Side-chain replacements in an antibody against a bacterial cyclic nucleotide-binding domain

The target is a bacterial cyclic nucleotide-binding domain-containing protein: METGALGKVYQDGEIIVRQGEVGNAMYVIQAGKAEVVEEVNGKSVPLAVLGENDFFGEMALFENQVRSATVRALGAVRVLTVDKKTLLRRIQQDPTLAFRMLEHLCRRVRKLDTELGRIKTAQ

The starting antibody Fv, with heavy (HC) and light (LC) chains each numbered sequentially, is: VH: QVKLVQSGAEVKKPGASVKVSCKASGYNKTFYYIAWVRQAPGQGLEWIGEINMETGYTNYAQKFQGRATMTADTSTSTVYMELSSLRSEDTAVYYCARSNALILRMDVWGQGTTVTVSS VL: DIQMTQSPSSLSASVGDRVTITCQASQDIDNELNWYQQKPGKAPKLLIYYARFLQSGVPSRFSGSGSGTDYTFTISSLQPEDIATYYCQQFFSLPRTFGGGTKVEIK

Modelled complex:
């Protein structure tokens, strides 16, 4: 397994990023699909299905922290890595990409707030 | 399947403007650009610029800065490219292409729009 | 602007021949280069992206290699349907410049 290698193929069910692990790159799907799942209190919460040209793993680049969700292949999937230097160059070329990534993070926070509220009312 | 359909051929006089449209259909994910590329008769490909389809942010090659204007209408999934102060050397086929904002491969192309500038 | 010097400008080869086209960038572009095929009267078609990866649906006889400033596109066994002009394009910086093109013909 080549971590950080340009262009890697994952087979059905393989973990591309694992929640709780340290990461230093984001990924762009070149072909195939992947599923984003977050583990909350031992329960899997599916967040999205990603396809060709979608990206994931960006949160770890902004915070130098652990992965916030697990992403796994749905069938065969090919990904490319984008490191922080490349991401910053793209943002320099189009600053509105940073705004779009912030919107993505805001939607994530809203989903977590909703799930937290559901857990509290169930108690 | 993403498909890009461009507006029809145009004939213009020098000094006029032309506005070419590019309509995207099919699934259209976030973080895409529409790029514009032209090709004069018998010549190679020339990158004009790109527009972020969601935000409207634009980049132009310096040669076209001030003459080219790209706009996006997200409600119709349509991008427009307007080229002003036309000259005979602007005679070309104008292509739009979809590009991922991070890796920038132009993986889907429109059919092209022929613009002819003549007296 | 990054200049892309593509060579040769044209070539003629027989069916089954190995064909090699090169692009040289005026600076390091960190593999941020694509290869396109264009047949007469048609829009360009992406073949190779990020210097070496095959676009979906593209035959395996097409390949790309290289790094830094020097990149190579190869057709391992030329077919009649490969008559076209081939272009490289860098996407490392703005503007996203193309090479001058290589016209490939069959002898």
């Amino acid at each position: 397994m080549e971590t950080g290698a340009l262009g890697k193929v994952y087979q059905d069910g393989e973990i591309i990023v694992r929640q709780g692990e340290v990461g230093n790159a984001m990924y762009v799907i070149q072909a195939g699909k992947a599923e984003v799942v977050e583990e909350v209190n031992g329960k899997s919460v599916p967040l999205a299905v990603l396809g060709e040209n979608d990206f994931f793993g960006e949160m770890a680049l902004f915070e130098n922290q652990v992965r916030s969700a697990t992403v796994r292949a749905l069938g065969a999937v090919r990904v490319l890595t984008v490191d922080k230097k490349t991401l910053l160059r793209r943002i320099q070329q189009d600053p509105t990409l940073a705004f779009r990534m912030l919107e993505h993070l805001c939607r994530r926070v809203r989903k977590l707030d909703t799930e937290l509220g559901r857990i509290k009312t169930a108690q | 399947q993403v498909k890009l359909v461009q507006s029809g051929a145009e004939v213009k006089k020098p000094g006029a403007s032309v506005k070419v449209s590019c309509k995207a259909s099919g699934y259209n994910k976030t973080f895409y650009y529409i790029a514009w590329v032209r090709q004069a008769p018998g010549q190679g490909l020339e990158w004009i610029g790109e527009i972020n389809m969601e935000t409207g942010y634009t980049n132009y090659a310096q040669k076209f800065q001030g003459r080219a204007t790209m706009t996006a209408d997200t409600s119709t999934s349509t991008v427009y490219m307007e080229l002003s102060s036309l000259r005979s050397e602007d005679t070309a086929v104008y292509y739009c292409a979809r590009s991922n904002a991070l890796i920038l491969r132009m993986d889907v192309w429109g059919q092209g729009t022929t613009v002819t500038v003549s007296s | 602007d990054i200049q892309m010097t593509q060579s040769p400008s044209s070539l003629s080869a027989s069916v089954g021949d190995r064909v090699t086209i090169t692009c040289q960038a005026s600076q390091d572009i960190d593999n941020e280069l694509n290869w396109y095929q264009q047949k007469p009267g048609k829009a360009p078609k992406l073949l190779i992206y990020y210097a070496r990866f095959l676009q979906s649906g593209v035959p395996s006889r097409f390949s790309g290699s290289g790094s830094g400033t020097d990149y190579t596109f190869t057709i391992s066994s030329l077919q009649p349907e490969d008559i076209a002009t081939y272009y490289c394009q860098q996407f490392f910086s703005l503007p996203r410049t193309f090479g001058g093109g290589t016209k490939v013909e069959i002898k």

All structures and binding effects described here are computed, with none measured.

The first variant combines HC p.Leu104Thr and HC p.Asp107Leu, and it scores below the starting design, which remains the reference. In CDR-H3, Leu104 packs against Arg90 on a target helix, while the shorter threonine hardly reaches it. Leu107 removes a negative charge near target Glu52 but forms no lasting contact. The lost packing is the likelier cost, although the two replacements are not tested separately.

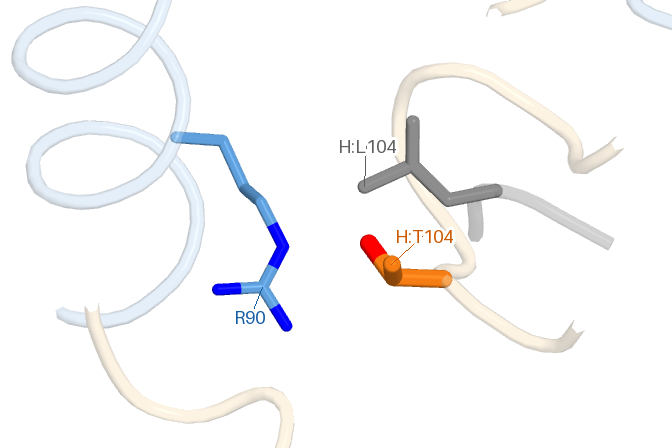
HC p.Leu104Thr beside target Arg90, with the old side chain gray, the new one orange and the target blue. Here and below, any dashes link polar atoms that lie close in one sampled model; a bond that most other predictions lack is treated as absent in the text.

Pairing HC p.Tyr32Ile with HC p.Asp107Trp is predicted to be neutral. Tyr32, in CDR-H1, packs on target Asn53 and hydrogen bonds to it and to the Glu52 backbone. Isoleucine keeps none of this, and Trp107 finds no steady partner. Relief of the repulsion from target Glu52 may offset the loss. The reference stands.

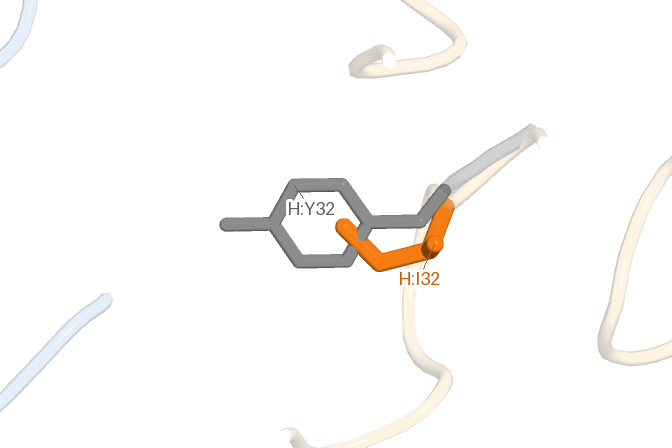
HC p.Tyr32Ile, with the old binder overlaid on the new pose and no target residue close enough to draw.

With LC p.Tyr50Asp and LC p.Phe92Asp, predicted affinity is about the same, and neither is kept. Position 50, in CDR-L2, gives up its packing on target Leu6 and Leu80. In CDR-L3, Asp92 swaps packing on target Arg89 for a salt bridge, and LC Asp30 pairs with that arginine too. Some heavy-chain contacts with target Asn53 and Arg90 disappear, so the new charge pairs seem only to balance the losses.

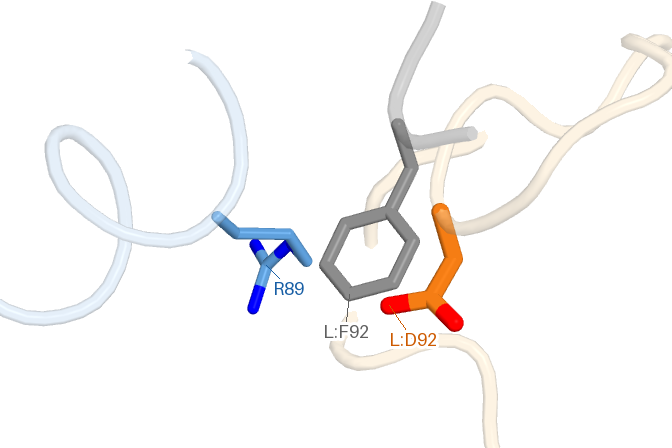
LC p.Phe92Asp with target Arg89.

HC p.Asn28Ser leaves the modelled interface about as good as before. Neither side chain at this CDR-H1 position holds a steady contact with the target in this pose, and the reference keeps asparagine.

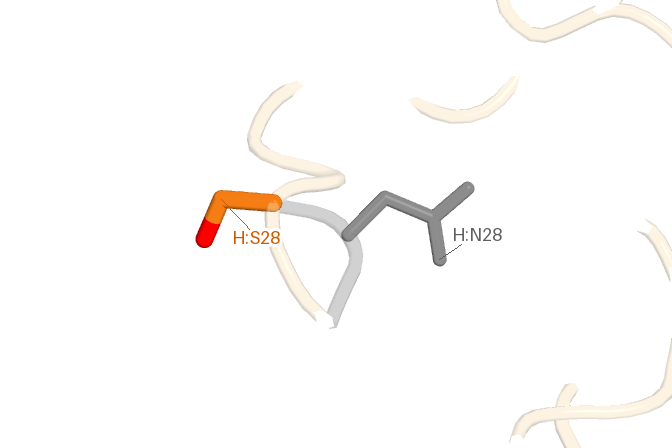
HC p.Asn28Ser, with no target residue near enough to show.

The variant carrying HC p.Thr55Tyr and HC p.Arg105Lys scores level with the reference and is set aside. In CDR-H2, tyrosine retains threonine's packing on target Thr96 and Arg100, adds Phe99, and hydrogen bonds to Glu103 instead of Thr96. In CDR-H3, lysine keeps arginine's hydrogen bond to the target Gln30 side chain but drops the one to its backbone. The larger ring reaches more of the target, with no net gain for the pair.

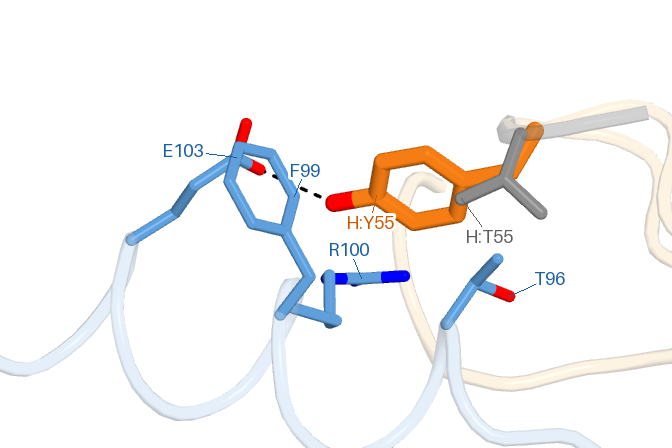
HC p.Thr55Tyr among target Thr96, Phe99, Arg100 and Glu103.

LC p.Ser93Asn together with LC p.Leu94Val is predicted to be neutral, so the reference is unchanged. In CDR-L3, serine merely grazes target Gln93, and asparagine brushes Gln93 and Arg89 just as lightly. Valine packs on Gln93 as leucine does, suggesting that a smaller hydrophobic group suffices there.

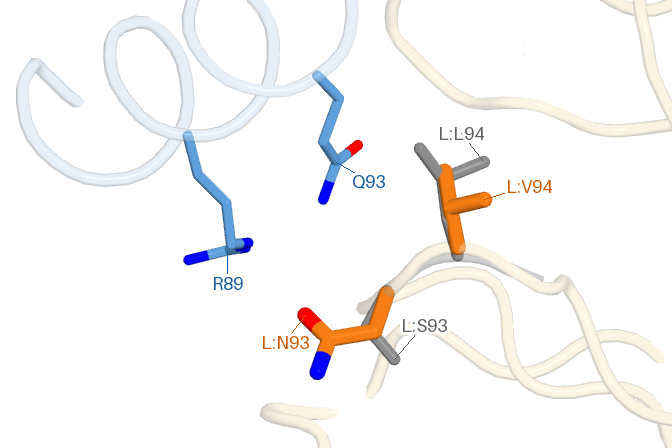
LC p.Ser93Asn and LC p.Leu94Val near target Arg89 and Gln93.

For HC p.Met53Leu, predicted affinity hardly moves. This CDR-H2 replacement exchanges similar hydrophobic side chains, neither of which steadily touches the target. Methionine stays.

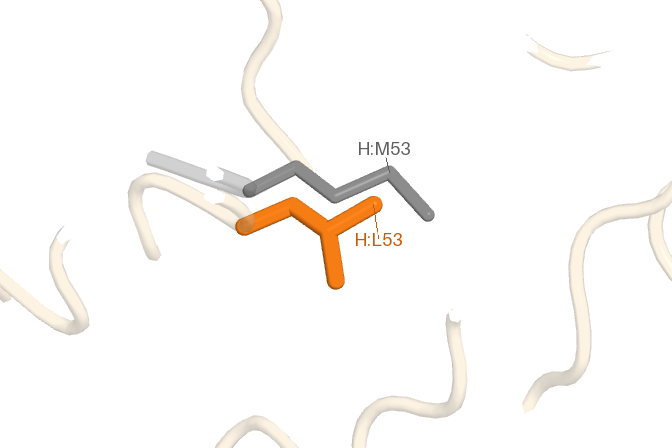
HC p.Met53Leu, with no target residue within drawing range.

HC p.Tyr57His scores alongside the reference and is not adopted. The CDR-H2 tyrosine lies across target Asp94, Pro95 and Thr96. The smaller, more polar histidine ring packs only on Asp94 but hydrogen bonds to the target Gln93 backbone, apparently an even trade.

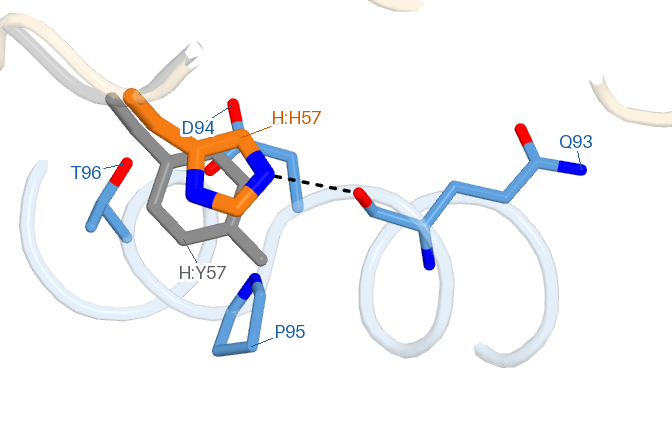
HC p.Tyr57His with target Gln93, Asp94, Pro95 and Thr96.

With HC p.Leu102Phe and HC p.Asp107Gln, the modelled interface improves, and this variant becomes the reference. Leu102, in CDR-H3, sits against target Met26, Val28 and Phe55. Phenylalanine keeps those partners and the backbone hydrogen bond to target Arg90, and extends to Leu87, Leu97 and Met101, so it appears to fill a hydrophobic pocket between strands and helices more completely. Meanwhile, Gln107 turns the repulsion from target Glu52 into a hydrogen bond. Both changes make chemical sense, and the credit cannot be divided between them.

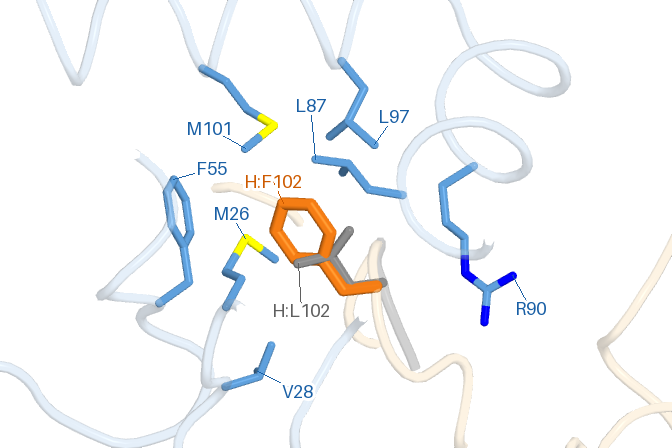
HC p.Leu102Phe amid target Met26, Val28, Phe55, Leu87, Arg90, Leu97 and Met101.

HC p.Lys29Phe is predicted to be deleterious and is dropped. The CDR-H1 lysine forms a salt bridge with target Asp54, whereas phenylalanine only skims target Arg107. The binder shifts: HC Phe31 leaves target Phe55, Leu97 and Met101 for Glu103, and HC Tyr33 picks up Arg100 and Glu103. Pulling Phe31 off its hydrophobic patch may matter more than losing the charge pair.

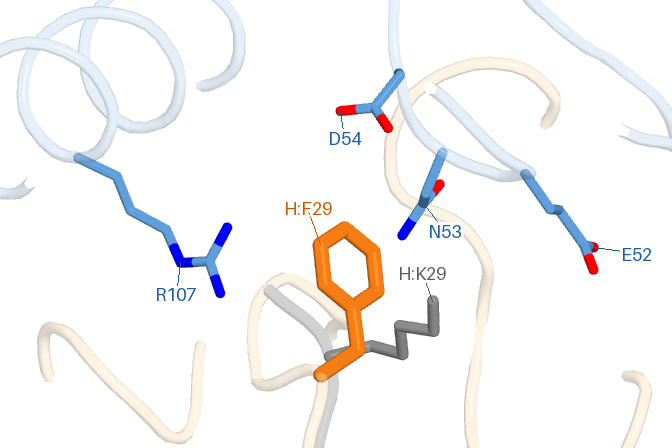
HC p.Lys29Phe with target Glu52, Asn53, Asp54 and Arg107, the old binder overlaid on the new pose.

Predicted affinity is essentially unchanged by HC p.Glu54Asp. In the current reference, this CDR-H2 glutamate packs on target Arg100, and the shorter aspartate adds a salt bridge to that packing. Elsewhere, HC Lys29 loses its bridge to target Asp54, which may cancel the gain. Glutamate is retained.

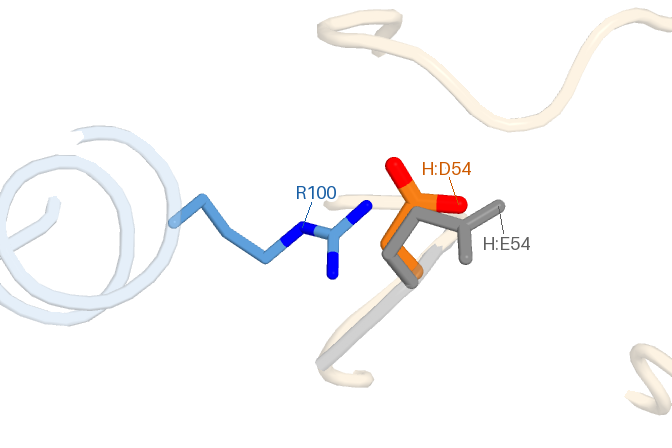
HC p.Glu54Asp next to target Arg100.

Combining HC p.Lys29Arg with LC p.Asp30Tyr gives a variant that scores far below the reference and is discarded. Beforehand, Lys29 pairs with target Asp54, and Asp30, in CDR-L1, has no steady contact. The variant cannot be placed on the target with confidence, so there are no reliable new contacts to explain the drop or tie it to either replacement.

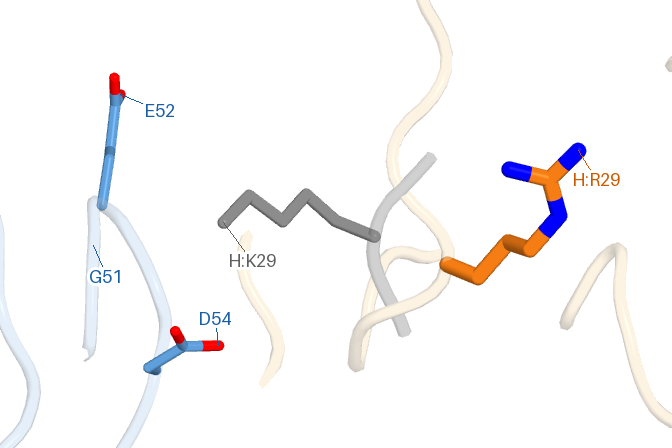
HC p.Lys29Arg near target Gly51, Glu52 and Asp54, with the variant overlaid on the earlier design's pose.

HC p.Asn100Phe plus HC p.Leu104His is predicted to be neutral, and the reference holds. In CDR-H3, phenylalanine cannot make asparagine's side-chain hydrogen bond to the target Asn53 backbone, but it still packs on Asn53 and also reaches Val28. Histidine rests on target Arg90 as leucine does, which suggests that this contact tolerates different chemistry.

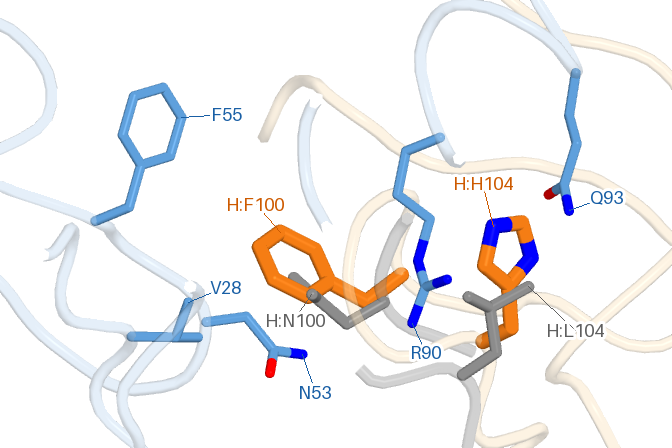
HC p.Asn100Phe and HC p.Leu104His with target Val28, Asn53, Phe55, Arg90 and Gln93.

Predicted affinity is higher with HC p.Arg105Ala, which is carried into a new reference. The arginine looks well employed, packing on target Gln30, hydrogen bonding to its backbone and forming a salt bridge with Glu52. Without it, the binder settles into a different pose. Ala105 and HC Asn100 pack on target Leu6, HC Ala101 meets Leu97, and HC Phe102 reaches Val82, while Asn100 leaves target Asn53 and HC Lys29 parts from Asp54. A plausible reading is that a long, charged side chain here, whether arginine or the earlier lysine, keeps CDR-H3 from a better hydrophobic fit.

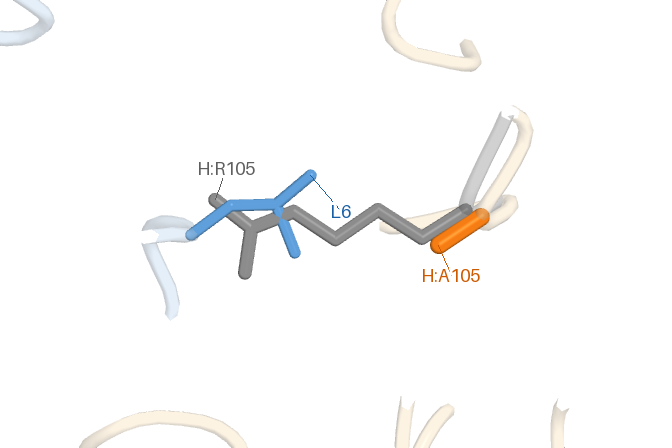
HC p.Arg105Ala by target Leu6, with the old binder overlaid on the new pose.

The modelled interface deteriorates with HC p.Thr30Ser and LC p.Tyr49Asp, so neither is retained. In CDR-H1, serine packs on target Asn53 just as threonine does. The framework residue Tyr49 packs on target Leu6 and hydrogen bonds to the Gly7 backbone; aspartate still touches Leu6 but bonds to that residue's backbone instead. LC Tyr50 also loses hydrogen bonds to target Asp83 and Thr86, and LC Glu32 stops packing on Arg89. These losses point toward the light-chain replacement, perhaps because a small charged group is a poor neighbor for leucine.

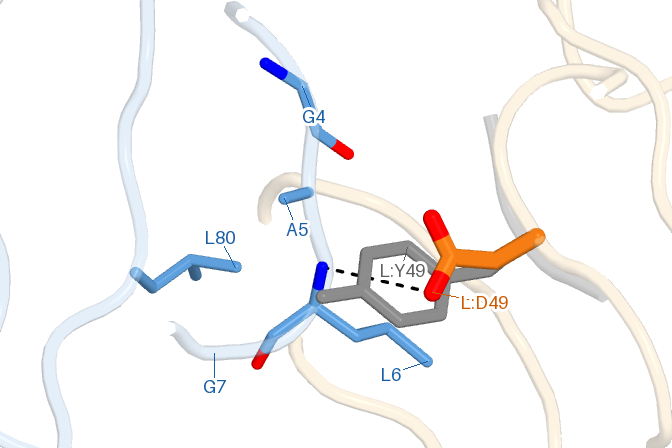
LC p.Tyr49Asp with target Gly4, Ala5, Leu6, Gly7 and Leu80.

HC p.Asn28Ser returns, now with HC p.Leu104Pro, and the pair is predicted to be beneficial, becoming the reference. In the shifted pose, Asn28 only grazes target Asn53, while serine hydrogen bonds to it. Proline preserves the packing on target Arg90 and may stiffen CDR-H3. LC Phe91 also gains packing on Arg90, though a few contacts elsewhere lapse. Serine alone made no difference earlier, but that was in another pose, so either replacement could be contributing.

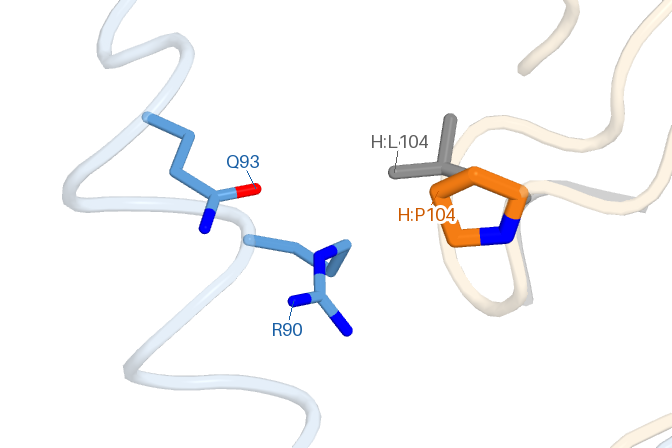
HC p.Leu104Pro beside target Arg90 and Gln93.

With HC p.Tyr33Asp and LC p.Tyr49Leu, predicted affinity is lower, and the reference stays. Tyr33, in CDR-H1, packs on and hydrogen bonds to target Asp94, whereas aspartate sets one negative charge beside another. Leu49 still packs on target Leu6 but lacks the hydroxyl to bond with the Gly7 backbone, and HC Ile103 and Ala105 lose their hold on Leu6. Both the repulsion and the thinner packing could be responsible.

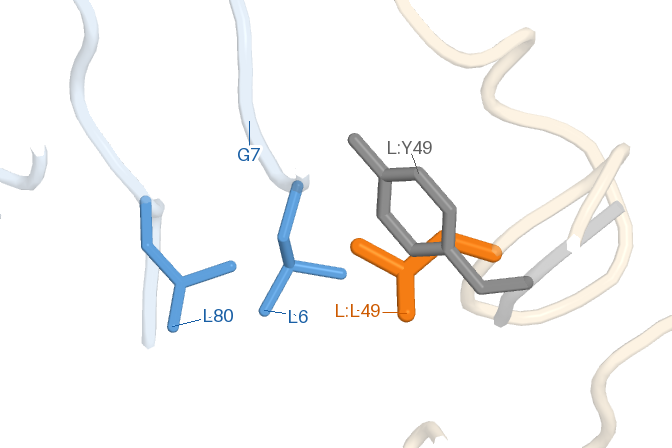
LC p.Tyr49Leu with target Leu6, Gly7 and Leu80.

The best design overall carries HC p.Asn28Ser, p.Leu102Phe, p.Leu104Pro, p.Arg105Ala and p.Asp107Gln, with the light chain unchanged. It scores far above the start, and its interface is predicted with confidence.

Its sequence is: VH: QVKLVQSGAEVKKPGASVKVSCKASGYSKTFYYIAWVRQAPGQGLEWIGEINMETGYTNYAQKFQGRATMTADTSTSTVYMELSSLRSEDTAVYYCARSNAFIPAMQVWGQGTTVTVSS VL: DIQMTQSPSSLSASVGDRVTITCQASQDIDNELNWYQQKPGKAPKLLIYYARFLQSGVPSRFSGSGSGTDYTFTISSLQPEDIATYYCQQFFSLPRTFGGGTKVEIK

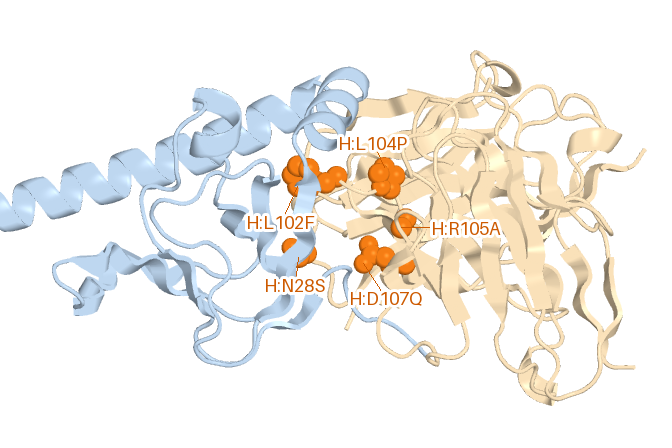
The final complex, with the target pale blue, the binder pale orange and side chains that differ from the start as orange spheres.

The predictions favor a hydrophobic center for a binder to this target. HC Phe102 occupies the pocket lined by target Met26, Val28, Val82, Leu87, Leu97 and Met101, with HC Phe31 alongside on Phe55, Leu97 and Met101. A small residue at HC 105 and isoleucine at HC 103 pack on target Leu6. HC 104 needs to stay against target Arg90, as proline, leucine and histidine do, and the best design has uncharged glutamine at HC 107.

Around that center, the models favor matched polar partners: tyrosines at HC 33 for target Asp94 and at LC 49 for Leu6 and the Gly7 backbone, serine at HC 28 for Asn53, and acidic residues at LC 30, LC 32 and HC 54 facing target Lys85, Arg89, Arg90 and Arg100. They argue against a long basic side chain at HC 105 and phenylalanine at HC 29. On evidence from paired replacements only, they also discourage aspartate at HC 33, aspartate or leucine at LC 49, threonine at HC 104, and arginine at HC 29 together with tyrosine at LC 30.